# Designing an antibody Fv against an anti-anti-sigma factor

An arginine on a strand of the target sits amid the antibody's loops, its long, positively charged side chain met by both heavy and light chains. The target is an anti-anti-sigma factor from a Gammaproteobacteria bacterium. Every structure and every effect on binding described here comes from computation rather than experiment.

Target sequence: MKANSEERMQVSPSIDFRKDEQGMYIRIRGHFDFNLHSDFKELLKKAKDSSTAKCTIDLGTTEDLDSSALGMLLLLRDAVGGEKSNVAIINSKPEIKAILNMANFEKMFHIS

Starting Fv: VH: EVQLVESGGGLVQPGGSLRLSCAASGYNISTYETNWVRQAPGKGLEWMGWIRAYDPRIIYADSVKGRFTFSLDTSKSTAYLQMNSLRAEDTAVYYCARSDPPGDFDYWGQGTLVTVSS VL: DIQMTQSPSSLSASVGDRVTITCKASQNIYKYLAWYQQKPGKAPKALIYSAKSLESGVPYRFSGSGSGTDFTLTISSLQPEDFATYYCQQLYSTPLTFGQGTKVEIK

This is the structural model for those sequences.
């Protein structure tokens, strides 16, 4: 994460993280694909170490996602206990929400 | 260029109220956390909480919960801090600062002094 | 809440000295630590983010190290403009707590 936000205007894939009293906030920027695998493994470790079961996944700055991204989201769900009530996906763009719906993610995540 | 400017500080009696403003320019306030940090004279920095629009969320530190309220007016690019039931221990310089998780507070305002005294 | 403890609370040093300030977190905060410099009457200025990364415009004599619970800010050759108070802050979990500060004084 760069302190000066104007160093780059281009989408650089990244995973942002902050924990608060309501749980974990995770934001995925840019192309959500296998290139984020290593960063996602670090995220999974933090999720398993956390005492909170709540997780919010903000896809508002996600440009696209593929099948590996869907798998990574499922791993994150499992890391926080596997309950739909504890995992939310928010701010998805229409094309991403369509992919999530086609994969039946609304049965496993609270999508809004 | 990114800039934050606090205003609204001054002298107020115990039990009184005061509203501080944090005017942001050079960036979209809706895509960042806006933090409030205070510093009592001769003391260290105390994080008071933040407000962010994008998920949305407001978190208050325990020391101010119930008495202080954060709000945003995104059309004016301004964050507000409403302080009620002020006490002498609230005397401090109040800063606003932005962050973009998980990053640091990269830009701060100059601060505005609030003095709570009879 | 995560407590951040800085050492020392103050120190005296000469221009050219190597200065080391430590910050200890009460629990694992991974890499989510920042360092700030504050001069009297001024707002804090960000120096280091993510434990080790220099903010834009910060001189290379400043460096950060550590992860987990133990972190260090080092000034390799102290300059006259570096006399200030330094704060660490954890950014892993709210409340986003600061250390108590370390005042670096001349002599």
């Amino acid at each position: 994460m760069k302190a000066n936000s104007e160093e780059r205007m281009q989408v650089s894939p990244s995973i942002d993280f902050r924990k608060d009293e309501q749980g974990m906030y995770i934001r995925i920027r840019g192309h959500f694909d296998f290139n984020l695998h290593s960063d996602f493994k670090e995220l999974l470790k933090k999720a398993k170490d956390s005492s909170t079961a709540k997780c919010t996944i903000d896809l508002g700055t996600t440009e696209d996602l593929d099948s590996s991204a869907l798998g990574m989201l499922l791993l994150l769900r499992d890391a926080v206990g596997g309950e739909k009530s504890n995992v939310a996906i928010i701010n998805s763009k229409p094309e991403i929400k369509a992919i999530l719906n086609m994969a039946n993610f609304e049965k496993m995540f609270h999508i809004s | 260029e990114v800039q934050l400017v606090e205003s609204g500080g001054g002298l107020v009696q115990p039990g009184g109220s005061l509203r501080l403003s944090c005017a942001a320019s050079g960036y979209n306030i809706s895509t960042y956390e806006t933090n409030w940090v205070r510093q009592a004279p001769g003391k260290g920095l105390e994080w008071m909480g933040w407000i962010r629009a994008y998920d949305p969320r407001i978190i208050y530190a325990d020391s101010v919960k119930g008495r202080f309220t954060f709000s945003l007016d995104t059309s004016k690019s301004t964050a507000y801090l409403q302080m009620n039931s002020l006490r002498a221990e609230d005397t401090a310089v109040y800063y606003c600062a932005r962050s973009d998780p998980p990053g640091d507070f990269d830009y701060w305002g100059q601060g505005t002094l609030v003095t709570v005294s009879s | 809440d995560i407590q951040m403890t800085q050492s020392p609370s103050s120190l005296s040093a000469s221009v050219g000295d190597r200065v080391t300030i430590t910050c200890k977190a009460s629990q694992n905060i991974y890499k989510y630590l920042a360092w700030y410099q504050q001069k009297p009457g001024k707002a804090p200025k960000a120096l280091i983010y993510s434990a080790k990364s220099l903010e834009s415009g910060v001189p290379y004599r400043f460096s950060g190290s550590g992860s987990g619970t133990d972190f260090t800010l080092t000034i390799s050759s102290l300059q006259p403009e570096d006399f200030a108070t330094y704060y660490c802050q954890q950014l892993y979990s709210t409340p986003l707590t600061f250390g108590q500060g370390t005042k670096v004084e001349i002599k």

Numbering runs sequentially along each chain, and binder residues are labelled heavy or light. The arginine is target Arg18, which forms a salt bridge with heavy Glu33. Each variant edits the running best, initially the starting Fv.

## Variant 1: light Thr94 to Ile

In the Ile94 variant, the binder's predicted hold on the target is far weaker. In CDR-L3, threonine packs against target Asp20 and makes a backbone-to-backbone hydrogen bond with target Lys19. With isoleucine, no reliable complex emerges. The backbone chemistry is unchanged, so a larger, nonpolar side chain probably sits poorly beside the aspartate.

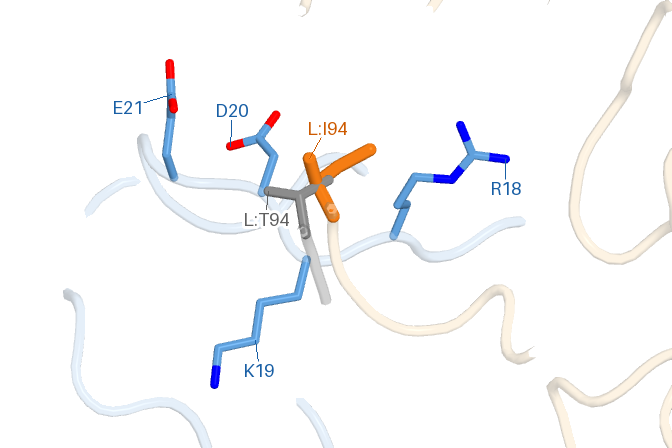
Light Thr94 to Ile near target Lys19 and Asp20, with the old side chain gray, the new one orange and target residues blue. Only one of the repeated predictions is pictured each time, with dashes for its possible hydrogen bonds; the text counts only contacts that most of the models share.

## Variant 2: light Tyr32 to Trp

Against the target, light Tyr32 to Trp makes for a much worse predicted binder. This CDR-L1 tyrosine lies against target Phe17 and Lys46 and hydrogen-bonds to the lysine. Tryptophan leaves the binding arrangement uncertain, perhaps because it is bulkier and lacks the hydroxyl.

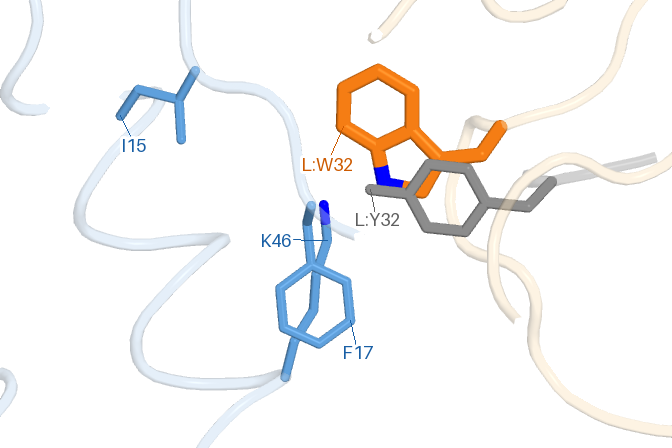
Light Tyr32 to Trp beside target Phe17 and Lys46.

## Variant 3: heavy Asp100 to Ile

The Ile100 edit seems to hurt modelled binding severely. The CDR-H3 aspartate touches target Met1 and forms salt bridges with target Arg27 and Arg29, although it lies near the like charge of target Asp16. The isoleucine form finds no convincing placement. Pairing with the arginines apparently outweighs any repulsion.

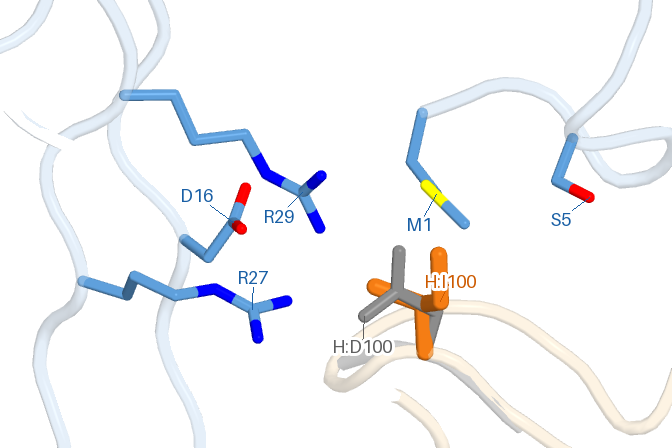
Heavy Asp100 to Ile, laid onto the earlier design's pose, near target Asp16, Arg27 and Arg29.

## Variant 4: heavy Gly103 to Asn

The Asn103 form is predicted to perform better than the running best. Glycine, in CDR-H3, only grazes target Arg18, whereas asparagine rests against target Lys2. The added side chain may supply useful contact, or it may restrain a flexible loop. The edit is carried forward.

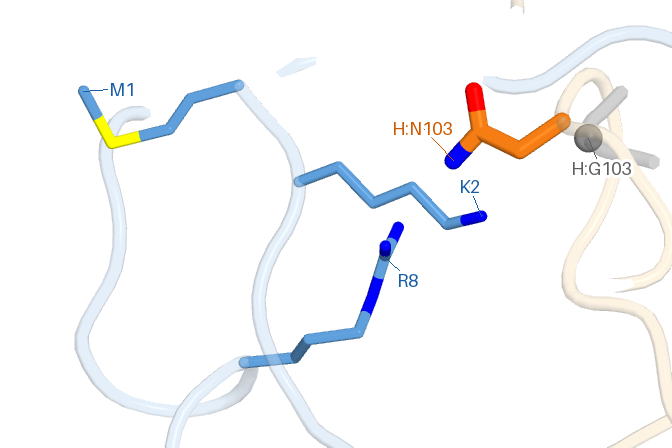
Heavy Gly103 to Asn near target Met1, Lys2 and Arg8.

## Variant 5: heavy Pro101 to Arg

The Arg101 edit is roughly neutral for predicted binding. The CDR-H3 proline lies against target Arg18, while arginine merely brushes target Asp16 and Arg29.

Elsewhere, heavy Thr31 gains a backbone hydrogen bond to target Arg27, light Lys31 pairs with target Glu42, and light Ser93 bonds to the backbone of target Lys19. Heavy Lys65 loses its salt bridge with target Glu21. These gains and losses may cancel, and proline stays.

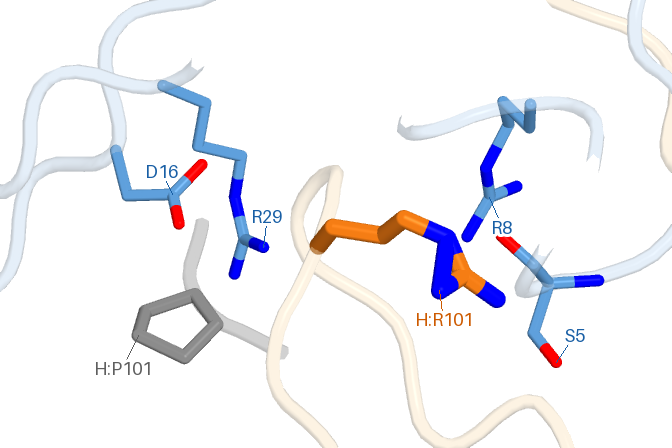
Heavy Pro101 to Arg, with the old binder laid onto the new pose, near target Asp16 and Arg29.

## Variant 6: light Tyr30 to Met

With Met30, computed binding goes down sharply. The CDR-L1 tyrosine leans on target Lys46 and hydrogen-bonds to target Asp49, both in a helix. Methionine yields no trustworthy complex. It is hydrophobic, but offers neither a flat ring nor a hydroxyl, and either could matter here.

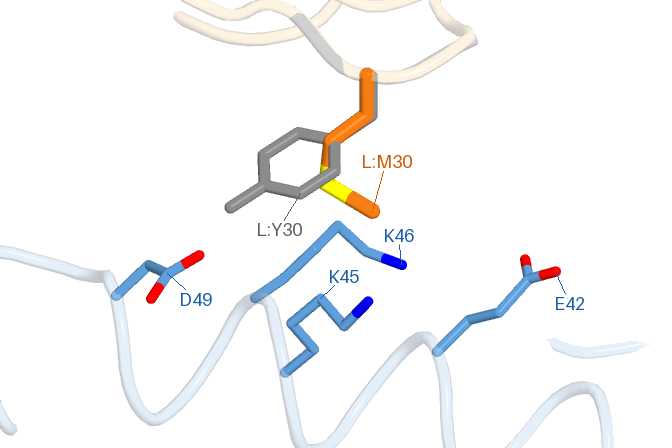
Light Tyr30 to Met, laid onto the earlier design's pose, beside target Lys46 and Asp49.

## Variant 7: heavy Pro101 to Asn

In the Asn101 variant, the binder's modelled grip is weaker. Asparagine meets target Arg18 just as proline does, so the contacts alone do not explain the decline. It may give up proline's rigidity and nonpolar surface without the compensating contacts seen with arginine.

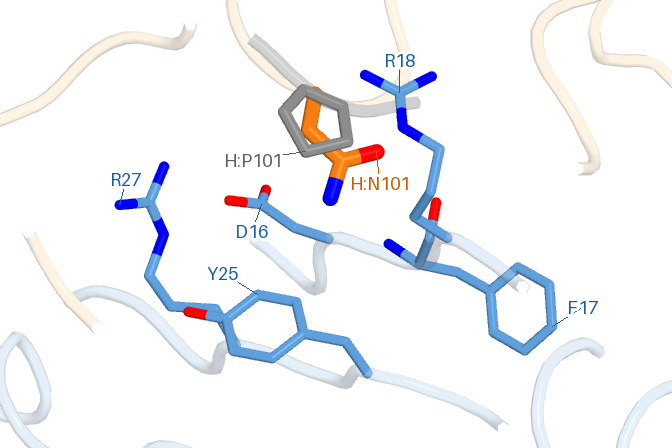
Heavy Pro101 to Asn near target Asp16, Arg18 and Tyr25.

## Variant 8: heavy Pro101 to Leu

Heavy Pro101 to Leu makes for a better predicted binder. Leucine keeps the contact with target Arg18 and extends to target Asp16 and Tyr25. Light Ser93 also gains a hydrogen bond to the backbone of target Lys19.

Broader packing is the likelier cause, since that bond also appears with Arg101, which brings no net gain. Even charged residues have hydrocarbon stems that a leucine can cover. Leu101 joins Asn103 in the running best.

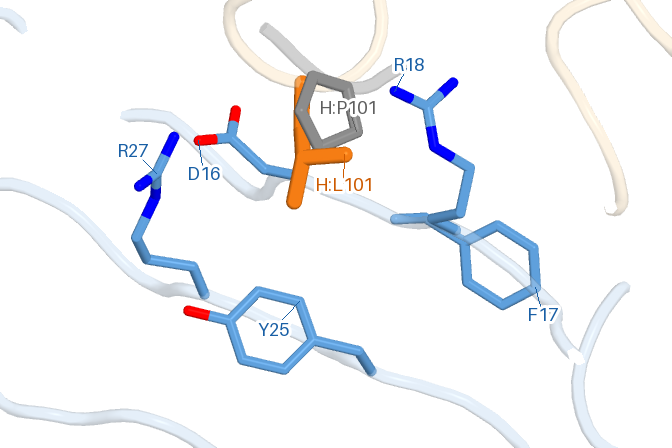
Heavy Pro101 to Leu among target Asp16, Arg18 and Tyr25.

## Variant 9: light Tyr92 to Phe

The Phe92 edit seems to do little to predicted binding. Both rings, in CDR-L3, pack against target Phe17 and Lys19, and the backbone hydrogen bond with that lysine persists. The hydroxyl therefore looks dispensable, though tyrosine is retained.

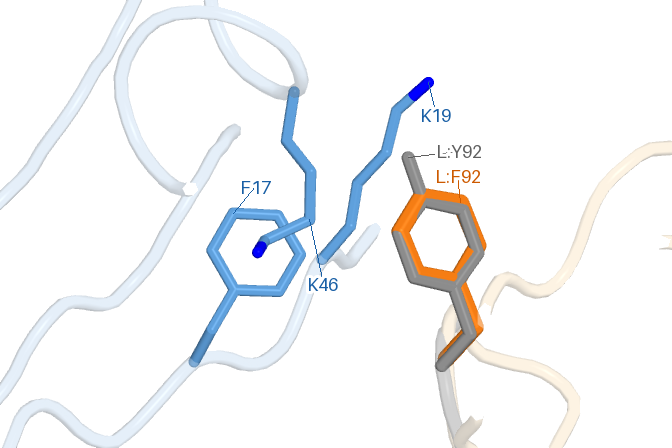
Light Tyr92 to Phe beside target Phe17 and Lys19.

## Variant 10: light Thr94 to Lys

The Lys94 form is expected to perform far worse than the running best. Threonine's backbone bond to target Lys19 and its contact with target Asp20 give way to an unresolved binding mode. Nearby target Asp20 and Glu21 could in principle attract a lysine, but this result and the isoleucine one suggest that the position needs a compact side chain.

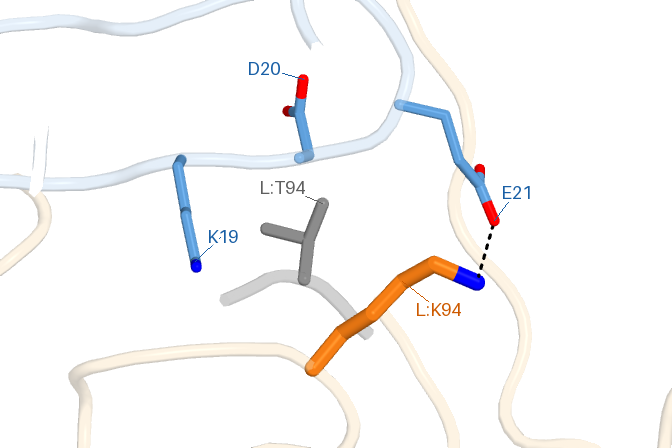
Light Thr94 to Lys near target Lys19, Asp20 and Glu21.

## Variant 11: light Tyr30 to His

The His30 edit hurts predicted binding badly, and no dependable complex forms. Histidine has a ring and can donate a hydrogen bond, but it is shorter than tyrosine. It may be unable to cover target Lys46 while also reaching target Asp49.

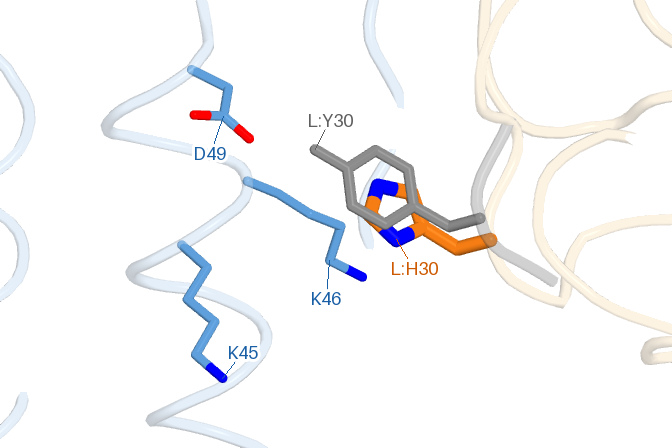
Light Tyr30 to His beside target Lys46 and Asp49.

## Variant 12: light Leu91 to Phe

With Phe91, modelled binding goes down. This CDR-L3 position keeps its backbone hydrogen bond to target Arg18, and heavy Leu101 even gains one to target Arg27. The contacts do not account for the loss, though the larger ring might crowd neighbouring loops.

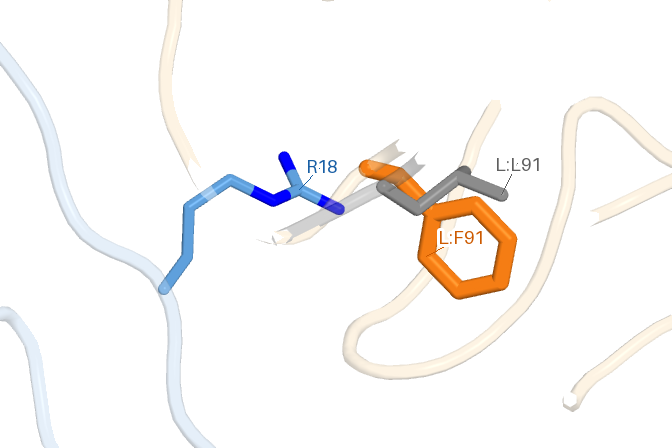
Light Leu91 to Phe beside target Arg18.

## Variant 13: light Leu96 to Asn

In the Asn96 variant, the predicted hold on the target is much weaker. The CDR-L3 leucine packs against target Arg18, which asparagine hardly reaches. Backbone hydrogen bonds vanish between light Leu91 and target Arg18, and between heavy Tyr54 and target Asn91. Heavy Arg57 stops packing against target Asp20, while heavy Asp55 picks up target Ile90.

Nonpolar support for the target's arginine appears to help seat both chains.

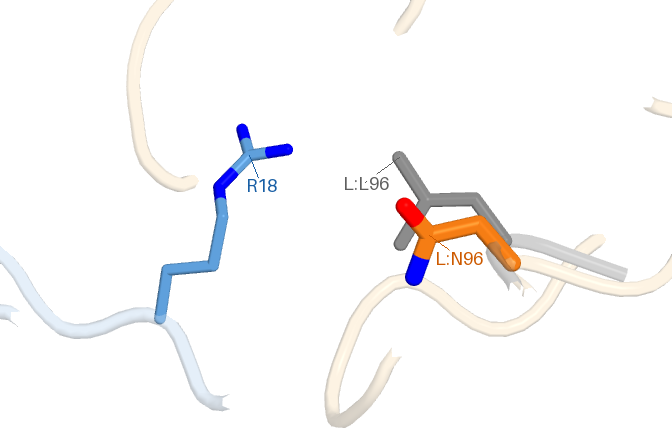
Light Leu96 to Asn beside target Arg18.

## Variant 14: light Ser93 to Tyr

Light Ser93 to Tyr makes for a far worse binder in the prediction. The CDR-L3 serine touches target Lys19 and hydrogen-bonds to its backbone. Tyrosine spreads across target Lys19, Asp20 and Glu21 but loses that bond. Heavy Arg57 also loses its packing against target Asp20, and heavy Lys65 its salt bridge with target Glu21.

The ring probably intrudes on the heavy chain's fit to this acidic loop, so touching more residues need not help.

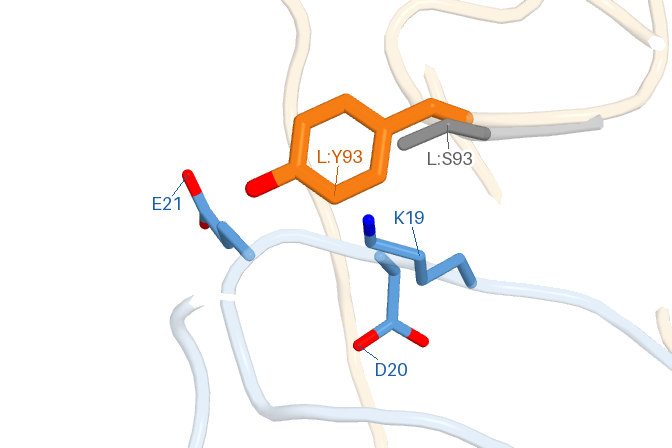
Light Ser93 to Tyr near target Lys19, Asp20 and Glu21.

## Variant 15: heavy Arg52 to Val

The Val52 edit seems to hurt computed binding greatly. The CDR-H2 arginine packs against target Tyr25 in the running best, and in the starting design it also pairs with target Asp20. Valine gives no credible complex. It is probably too short to reach the ring, and the lost charge may contribute.

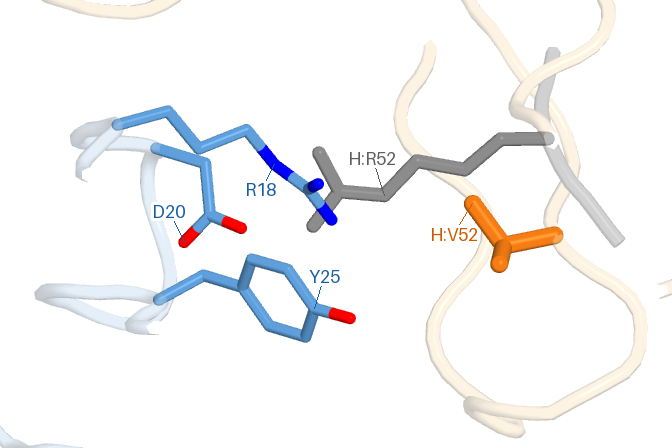
Heavy Arg52 to Val near target Arg18, Asp20 and Tyr25.

## Variant 16: light Tyr30 to Gln

The Gln30 form is predicted to perform far worse than the running best, with no well-defined placement on the target. Glutamine can hydrogen-bond but has no ring. Taken with methionine and histidine, it suggests that target Lys46 and Asp49 call for tyrosine's combination of broad face, reach and hydroxyl.

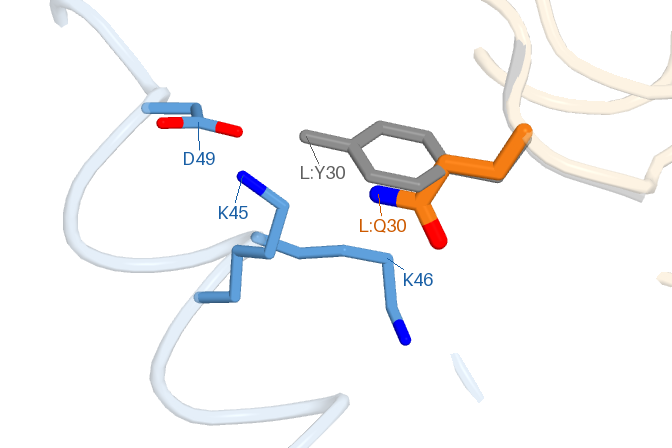
Light Tyr30 to Gln, laid onto the earlier design's pose, beside target Lys46 and Asp49.

## Variant 17: heavy Tyr54 to Trp

The Trp54 edit helps predicted binding. The CDR-H2 tyrosine packs against target Tyr25. Tryptophan instead hydrogen-bonds to that residue and lies against target Arg27, while the backbone bond to target Asn91 remains.

Heavy Asp55 no longer packs against target Tyr25, nor heavy Arg57 against target Asp20. The indole, a polar donor with a broad face well suited to arginine, apparently more than compensates. The edit is kept.

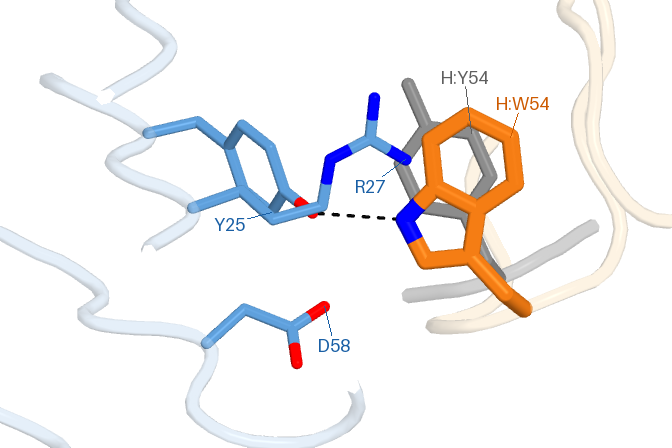
Heavy Tyr54 to Trp beside target Tyr25 and Arg27.

## What this target wants from a binder

The overall best design carries heavy Gly103 to Asn, Pro101 to Leu and Tyr54 to Trp. It is predicted to bind far better than the starting Fv, and its interface is modelled with confidence.

Final Fv: VH: EVQLVESGGGLVQPGGSLRLSCAASGYNISTYETNWVRQAPGKGLEWMGWIRAWDPRIIYADSVKGRFTFSLDTSKSTAYLQMNSLRAEDTAVYYCARSDLPNDFDYWGQGTLVTVSS VL: DIQMTQSPSSLSASVGDRVTITCKASQNIYKYLAWYQQKPGKAPKALIYSAKSLESGVPYRFSGSGSGTDFTLTISSLQPEDFATYYCQQLYSTPLTFGQGTKVEIK

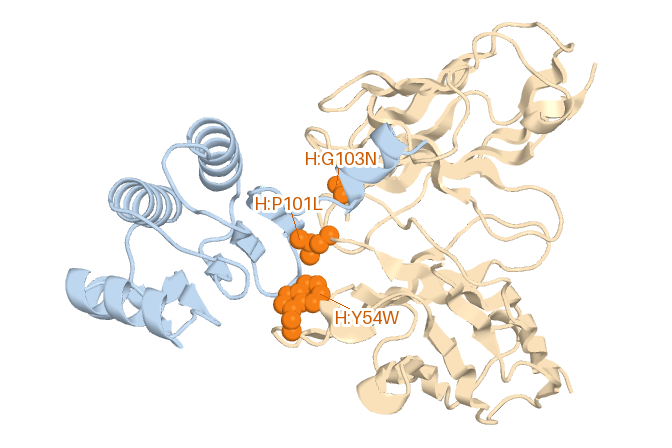
The whole final complex, with the target pale blue, the binder pale orange and side chains that differ from the start as orange spheres.

Around target Arg18, the predictions favor nonpolar packing from light Leu96 and heavy Leu101, alongside the salt bridge from heavy Glu33, which no variant tests. Near target Tyr25, Arg27 and Arg29, they favor a long arginine at heavy 52, tryptophan at heavy 54 and a negative charge at heavy 100. Asparagine is preferred to glycine at heavy 103, although its contact with target Lys2 is not evident in the final complex.

Along target residues 18 to 21, the predictions favor backbone hydrogen bonds from CDR-L3, with leucine at light 91, either tested aromatic ring at light 92, and small hydroxyl-bearing residues at light 93 and 94. At the helix bearing target Lys46 and Asp49, they favor tyrosine at light 30 and 32.

They weigh against replacing those tyrosines, enlarging light 91, 93 or 94, putting asparagine at light 96 or heavy 101, and exchanging heavy Arg52 or Asp100 for a short hydrophobic residue.